# Fitting a minibinder to the helical face of IraP

This site on the anti-adapter protein IraP from Morganellaceae poses a problem of mixed chemistry. Its helices set leucine, valine and isoleucine beside acids, bases and histidines, so a binder must cover the greasy groups while leaving the polar ones access to water or a hydrogen-bond partner.

Target sequence: MKNTILKKVLNESLNTNQKILKGDLTSLVILQEIIKVLDTITKKEGEDKAVSNHIIKHLQLRLDTLPEIGVSHDPSIVGAYDAAVNIVKSTQKN

Starting minibinder, 94 residues: SEREAKQRLRIIRIDLHSAKAQIDVISYFHEEGLGPPEEIRRLARYAQRQVRQSKRQFEEVLASGEVGEAGAEIAREVERLIRELERRLEELLS

Predicted structure:
Amino acid sequence: MKNTILKKVLNESLNTNQKILKGDLTSLVILQEIIKVLDTITKKEGEDKAVSNHIIKHLQLRLDTLPEIGVSHDPSIVGAYDAAVNIVKSTQKN
Amino acid sequence: SEREAKQRLRIIRIDLHSAKAQIDVISYFHEEGLGPPEEIRRLARYAQRQVRQSKRQFEEVLASGEVGEAGAEIAREVERLIRELERRLEELLS
Repeated sequence: MKNTILKKVLNESLNTNQKILKGDLTSLVILQEIIKVLDTITKKEGEDKAVSNHIIKHLQLRLDTLPEIGVSHDPSIVGAYDAAVNIVKSTQKN
Repeated sequence: SEREAKQRLRIIRIDLHSAKAQIDVISYFHEEGLGPPEEIRRLARYAQRQVRQSKRQFEEVLASGEVGEAGAEIAREVERLIRELERRLEELLS
């Protein structure tokens, strides 16, 4: 189940971020951040609702603060963070 | 309580691993002479803010006096990770 969720997350991230060039440093940093945080969800730690709630807050805060470093909210970036948040929320449905 | 302190340390560790993933990408581009220097500096400063916030949270947990044997290993990991990431960020921003 958790490995399936990780594969789903990776596929959705790739689909959402197809317009983000792989050589683009900012896009790669955002992708790595999202992948790393969601990897936590697939582990024993991710079963703790306090952890998954924190991850949702983390993702939302990061999206909200991207303009501080000159990264605008284009639809691909917003979509990547929104998809990640929804994936984490779907793991909390027990 | 010791359980609550351990939980806070686990969450801090998650945040630091997210910052490390970002720093790993930034460091790679910097070392290879890829990407715009201004973008590298902006992303490094942004990651530095994240590490500094995690460091403050870590210091608060330590000051609580509630880190017991259960949290000691995580606390050592967190301290090492903060030191390593601060060192790498100083190199990137020097």

All structures and outcomes here come from computation, not from experiment. Every substitution is in the binder, and each variant is compared with the reference, the best design up to that point.

## The second helix and the ends of the interface

Does Tyr46Trp, in the second helix, make this a weaker binder?

No, it is predicted to be stronger, and it becomes the reference. Tyrosine hydrogen-bonds to target Arg62 and Thr65 and lies against Arg62 and Ile69. Tryptophan keeps these partners, now bonding to Arg62 through its own backbone, and also reaches target Ile30, Leu66 and Glu68. The larger ring probably fills this partly nonpolar patch better.

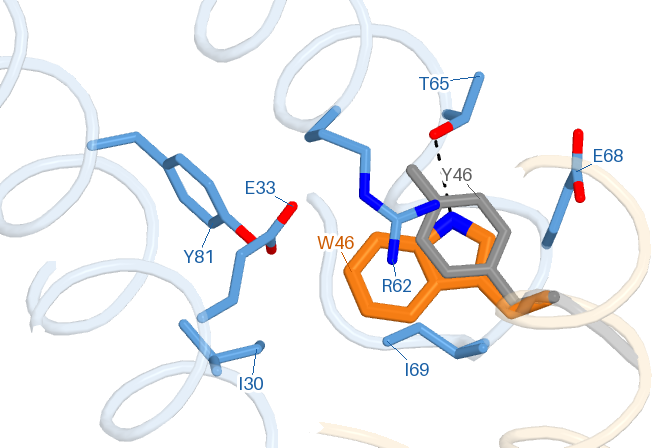
Tyr46Trp (old side chain gray, new orange) amid target Ile30, Arg62, Thr65 and Ile69 (blue), with the old binder laid onto the new pose. In every panel, a dashed line is a polar contact in that particular model; the text counts only contacts that most of the models share.

Does Arg13His, in the first helix, gain or lose affinity?

Neither: predicted affinity is conserved, and the reference stays. Arginine forms a salt bridge with target Glu45, whereas the shorter histidine finds no lasting partner. That bridge apparently contributes little.

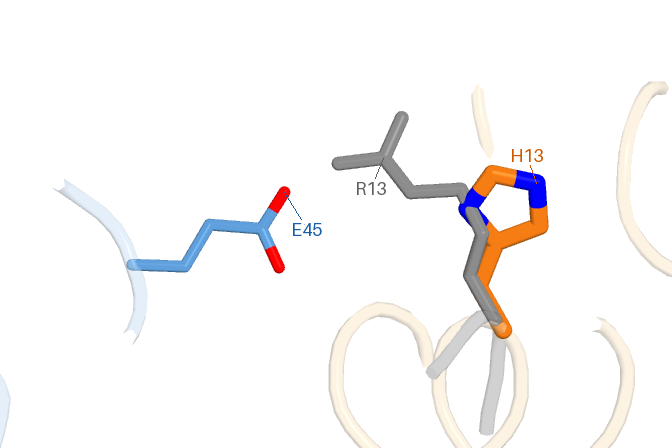
Arg13His, shown with target Glu45.

Would you expect Glu39Asp, in the second helix, to help the binder engage?

No, modelled engagement seems unaffected, so glutamate stays. It hydrogen-bonds to target Thr26 and rests on Leu25, while the shorter aspartate only grazes Leu25. Those bonds appear dispensable.

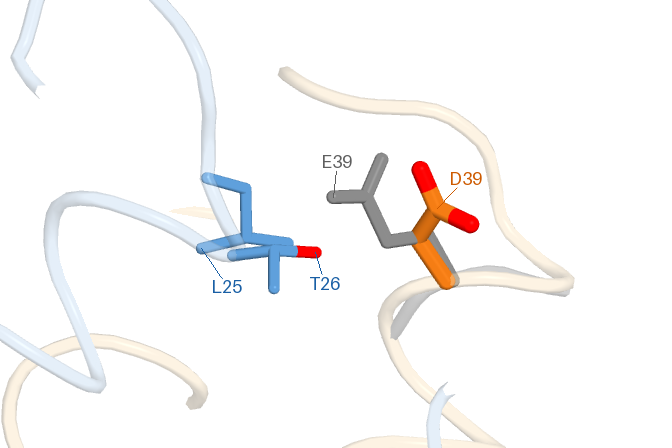
Glu39Asp beside target Leu25 and Thr26.

Would swapping the reference for the Phe29Leu variant improve the design?

No, it is a predicted setback. Phenylalanine, late in the first helix, covers target Leu25 and Leu28, but leucine reaches only Leu25. Binder Val25 also loses contact with target Val29. This greasy patch seems to need the broader side chain.

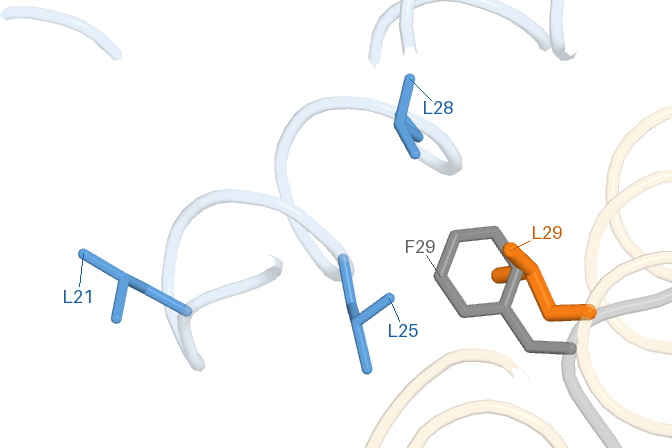
Phe29Leu with target Leu21, Leu25 and Leu28.

## Across both contact helices

Does the variant with Ser18Gly and Trp46Tyr hold the target more tightly?

Seemingly not; its computed grip loosens. Tyrosine gives up target Ile30 and Glu68, and glycine, in the first helix, loses serine's faint contacts with target Val37 and His58. Reversing the earlier gain could explain this, though glycine may also destabilize the helix.

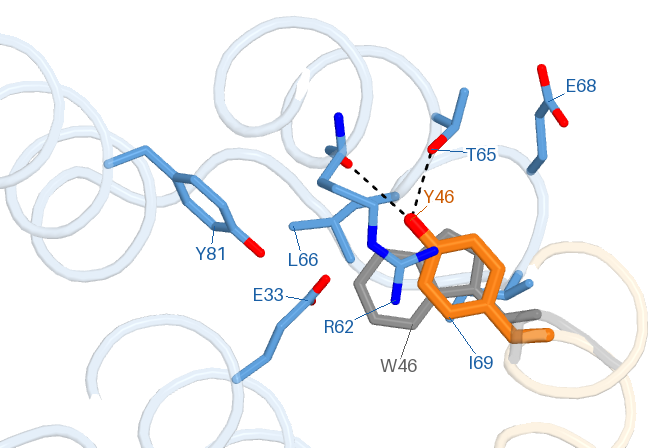
Trp46Tyr among target Arg62, Thr65, Leu66, Glu68 and Ile69.

Might Gln22His, in the first helix, weaken binding?

Yes, binding is predicted to be far weaker. Glutamine lies against target Val29 and Glu33 and hydrogen-bonds to Arg62. Histidine keeps the Val29 and Arg62 contacts and trades packing against Glu33 for a hydrogen bond. These contacts do not explain so large a loss, though a rigid ring may fit less well than a flexible amide.

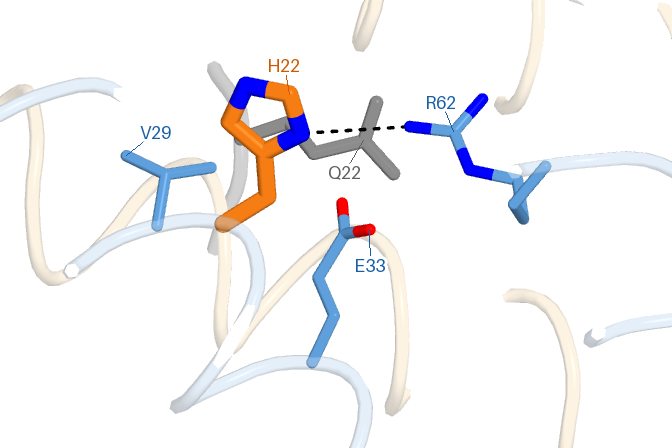
Gln22His beside target Val29, Glu33 and Arg62.

Does pairing Ile11Asn with Ser18Ala, both in the first helix, gain or lose affinity?

It gains predicted affinity, and both substitutions enter the reference. Asparagine rests on target His54 as isoleucine does, and adds a hydrogen bond to it from the binder's backbone. Alanine, like serine, brushes target Glu33, Lys36, Val37 and His58, but generally suits a helix better. Binder Arg10 also gains salt bridges to target Glu45 and Asp48. Neither substitution can be credited alone.

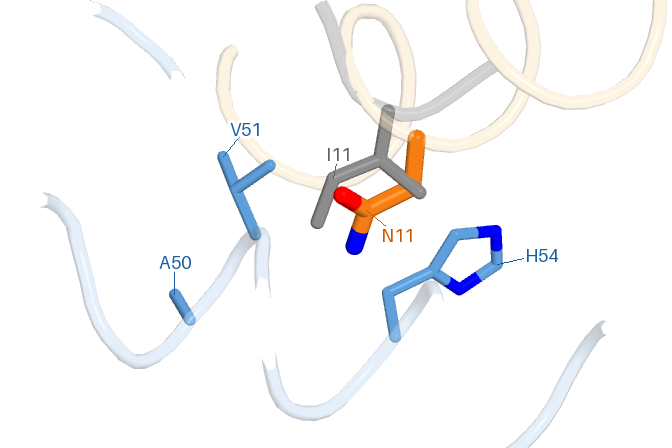
Ile11Asn near target Ala50, Val51 and His54.

Should Gln50Thr together with Ala72Arg help engagement?

No, the pair is expected to hinder it. In the second helix, threonine hydrogen-bonds to target Arg62, which glutamine only skims, but binder Ile26 loses contact with target Val29. Position 72, in the third helix, has no lasting target contact either way. An added hydrogen bond does not guarantee a better design.

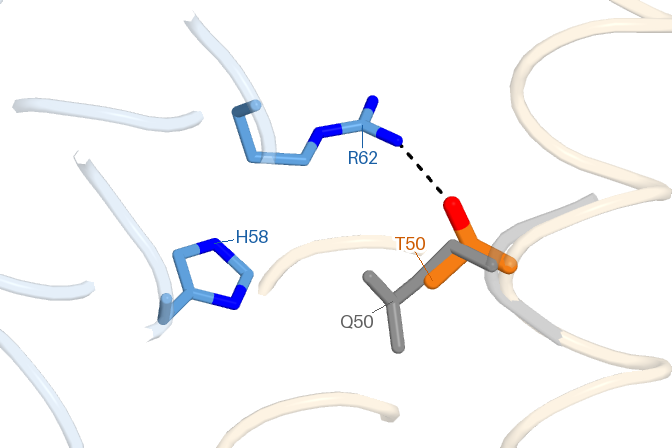
Gln50Thr with target His58 and Arg62.

## The middle of the first helix

Would adopting Val25Ile improve on the reference?

No, it is predicted to be a lateral change, and valine stays. Isoleucine keeps valine's contacts with target Val29 and Gln32 and adds Leu28. There seems to be room for the extra carbon, but little reward.

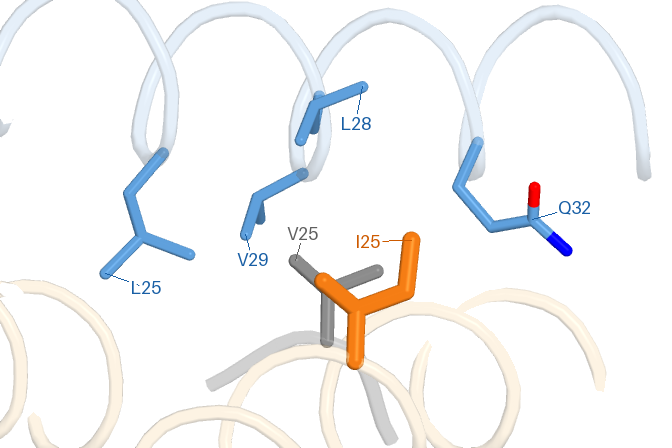
Val25Ile against target Leu28, Val29 and Gln32.

Does the His17Glu variant hold on more tightly?

Seemingly not; its modelled grip stays similar. Histidine leans on target Lys36, while glutamate hardly meets it. Opposite charges might have paired here, but no salt bridge appears, and histidine stays.

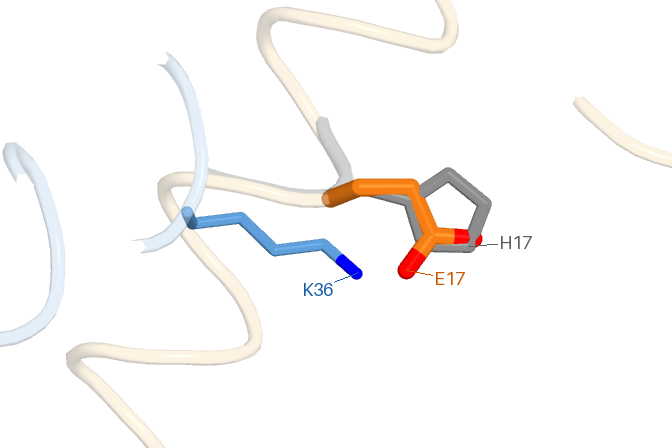
His17Glu beside target Lys36.

Do Ala21Asp and Gln53Asn together make a weaker binder?

Yes, a far weaker one by prediction, with no reliable bound arrangement. In the reference, Ala21 sits against target Gln32 and Lys36, while Gln53, in the second helix, only grazes target Leu61. Crowding a carboxylate into alanine's space is the likelier cause, but the substitutions are not tested separately.

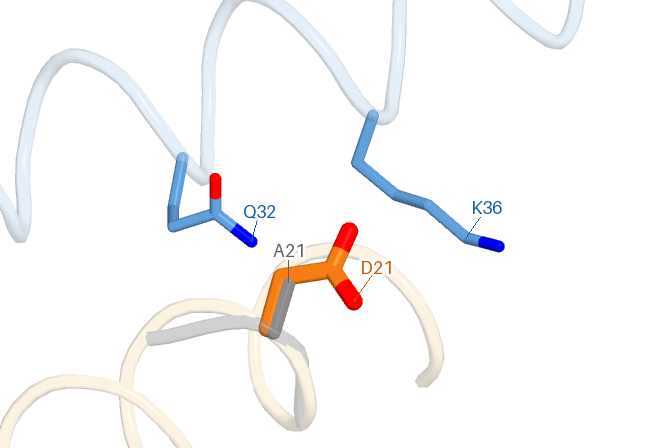
Ala21Asp with target Gln32 and Lys36, the variant laid onto the earlier design's pose.

## The contact face and its surroundings

Does combining Arg8Glu with Arg83Asp raise or lower affinity?

Neither; computed affinity holds, and the reference stands. These positions, in the first and third helices, make no persistent target contact before or after, which probably explains why reversing their charges matters so little.

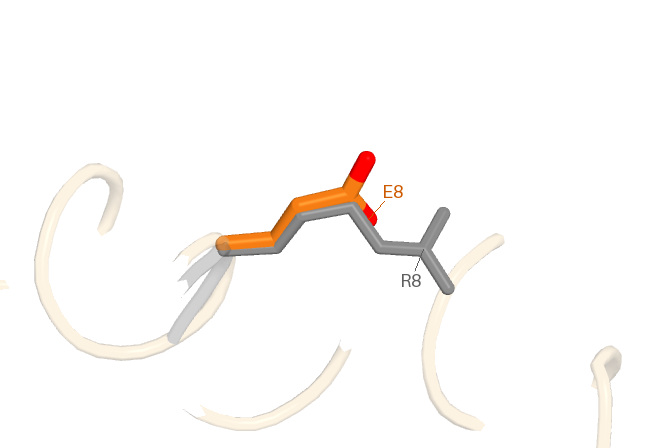
Arg8Glu, with no target residue close enough to draw.

Would you expect Trp46Glu to help the binder engage?

No, it is predicted to hinder engagement severely. Tryptophan spans target Ile30, Arg62, Leu66, Glu68 and Ile69, whereas the glutamate variant cannot be placed with confidence. A smaller, charged group presumably leaves the nonpolar surface uncovered and may repel target Glu68.

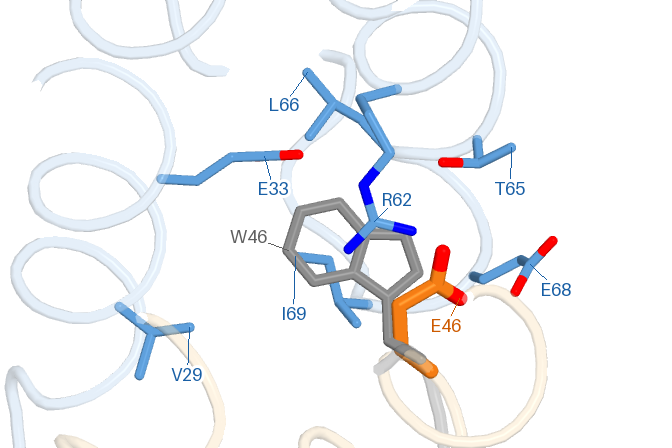
Trp46Glu among target Arg62, Leu66, Glu68 and Ile69, the variant laid onto the earlier design's pose.

Would a variant carrying His17Lys and Trp46Tyr be an improvement?

No, it is a large predicted setback, and no dependable complex emerges. Tyrosine presumably covers less than tryptophan, but earlier designs with Tyr46 still settle onto the target. Lysine may therefore add to the damage by putting positive charge where histidine meets target Lys36.

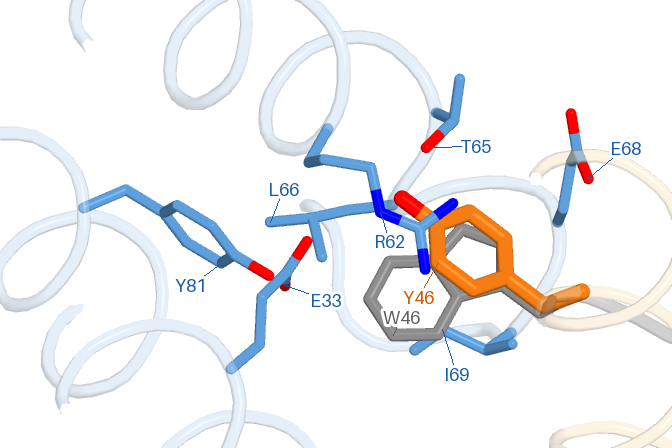
Trp46Tyr near target Arg62, Thr65 and Ile69, the variant laid onto the earlier design's pose.

Do His17Glu and Gly35Ala together tighten the hold?

Apparently not; the predicted hold is similar, and neither is kept. Glutamate again makes lighter contact than histidine with target Lys36. Alanine, in a binder loop, brushes target Leu25 where glycine has no steady partner, seemingly too lightly to matter.

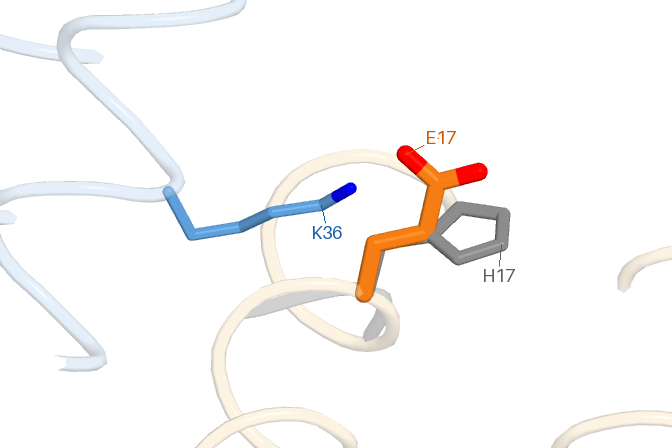
His17Glu, shown with target Lys36.

Does Gln57Leu, in the second helix, weaken the binder?

It is predicted to be no weaker, just equivalent, so glutamine stays. Neither side chain makes sustained contact with the target, so the added nonpolar surface probably has nothing there to cover.

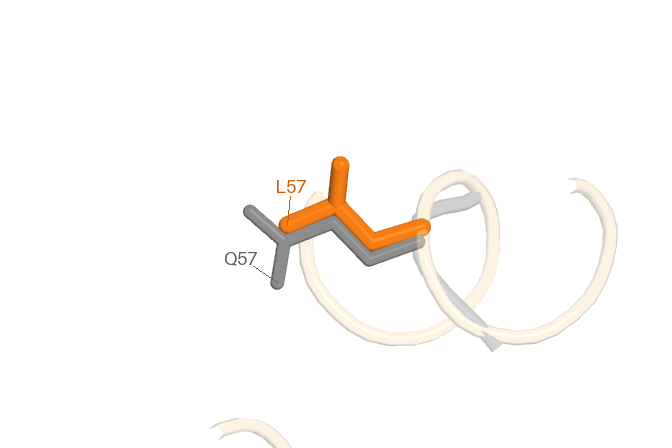
Gln57Leu, with no target residue near enough to show.

Is affinity gained or lost with His30Phe and Ala72Arg?

Neither; expected affinity is conserved, and the reference is unchanged. Position 30, late in the first helix, neighbors binder Phe29, yet neither ring there settles against the target. Position 72 again stays out of contact.

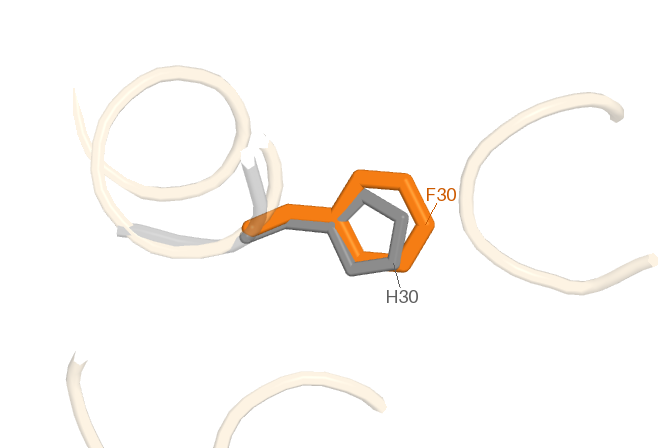
His30Phe, with no target residue within drawing distance.

Should Ala18Asp with Gly35Glu help engagement?

No, the pair is predicted to hinder it greatly, leaving no trustworthy bound model. In the reference, Ala18 lies close to target Glu33, Lys36, Val37 and His58, while the loop's Gly35 has no steady partner. Aspartate may crowd that space and repel Glu33, although the new glutamate could contribute too.

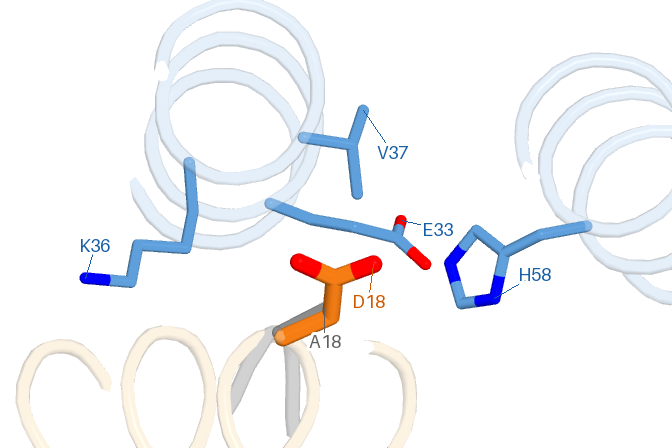
Ala18Asp amid target Glu33, Lys36, Val37 and His58, the variant laid onto the earlier design's pose.

Would switching to Ala70Ser improve the design?

No, the computed change is lateral, and alanine stays. Neither residue at this third-helix position maintains contact with the target, so the new hydroxyl apparently adds nothing to the interface.

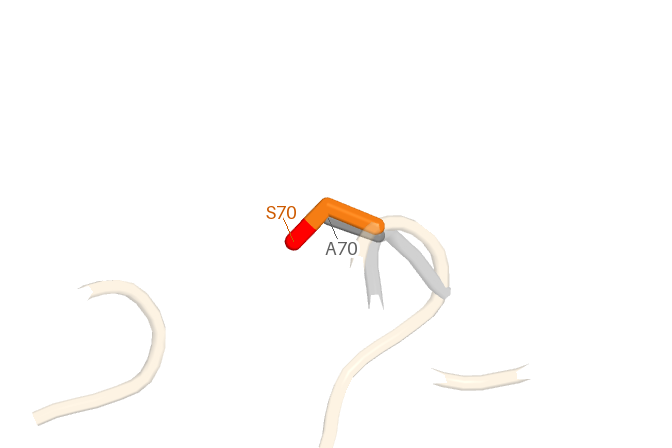
Ala70Ser, with no target residue close enough to appear.

## The whole interface

The best design carries Ile11Asn, Ser18Ala and Tyr46Trp, and is predicted to bind far better than the start.

Final sequence: SEREAKQRLRNIRIDLHAAKAQIDVISYFHEEGLGPPEEIRRLARWAQRQVRQSKRQFEEVLASGEVGEAGAEIAREVERLIRELERRLEELLS

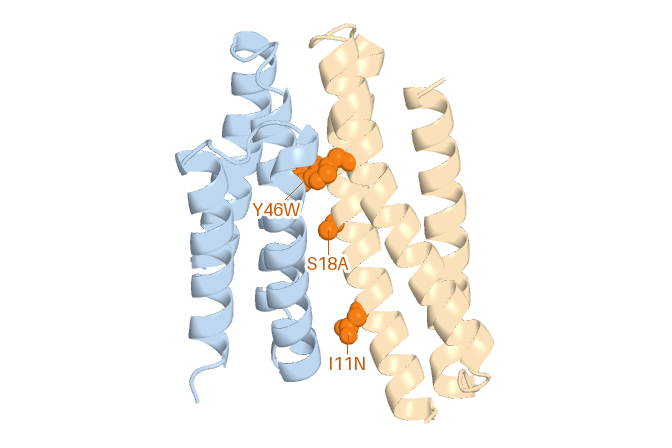
The final complex, with the target pale blue, the binder pale orange and the side chains changed from the start as orange spheres.

The predictions favor broad aromatic side chains on IraP's nonpolar patches: tryptophan at binder position 46, over target Ile30, Arg62, Leu66 and Ile69, and phenylalanine at 29, over target Leu25 and Leu28. At binder position 22 they prefer glutamine to histidine, and in the final model it hydrogen-bonds to target Glu33, Arg62 and the backbone of Val29. They also favor binder Asn11, against target His54, together with Ala18, and they support keeping the small Ala21.

The predictions argue against shrinking either aromatic residue or putting glutamate at 46. Aspartate at binder position 18 or 21 and lysine at 17 also look risky, as does threonine at 50, though each appears only alongside another substitution. Changes confined to positions away from the target bring no predicted gain.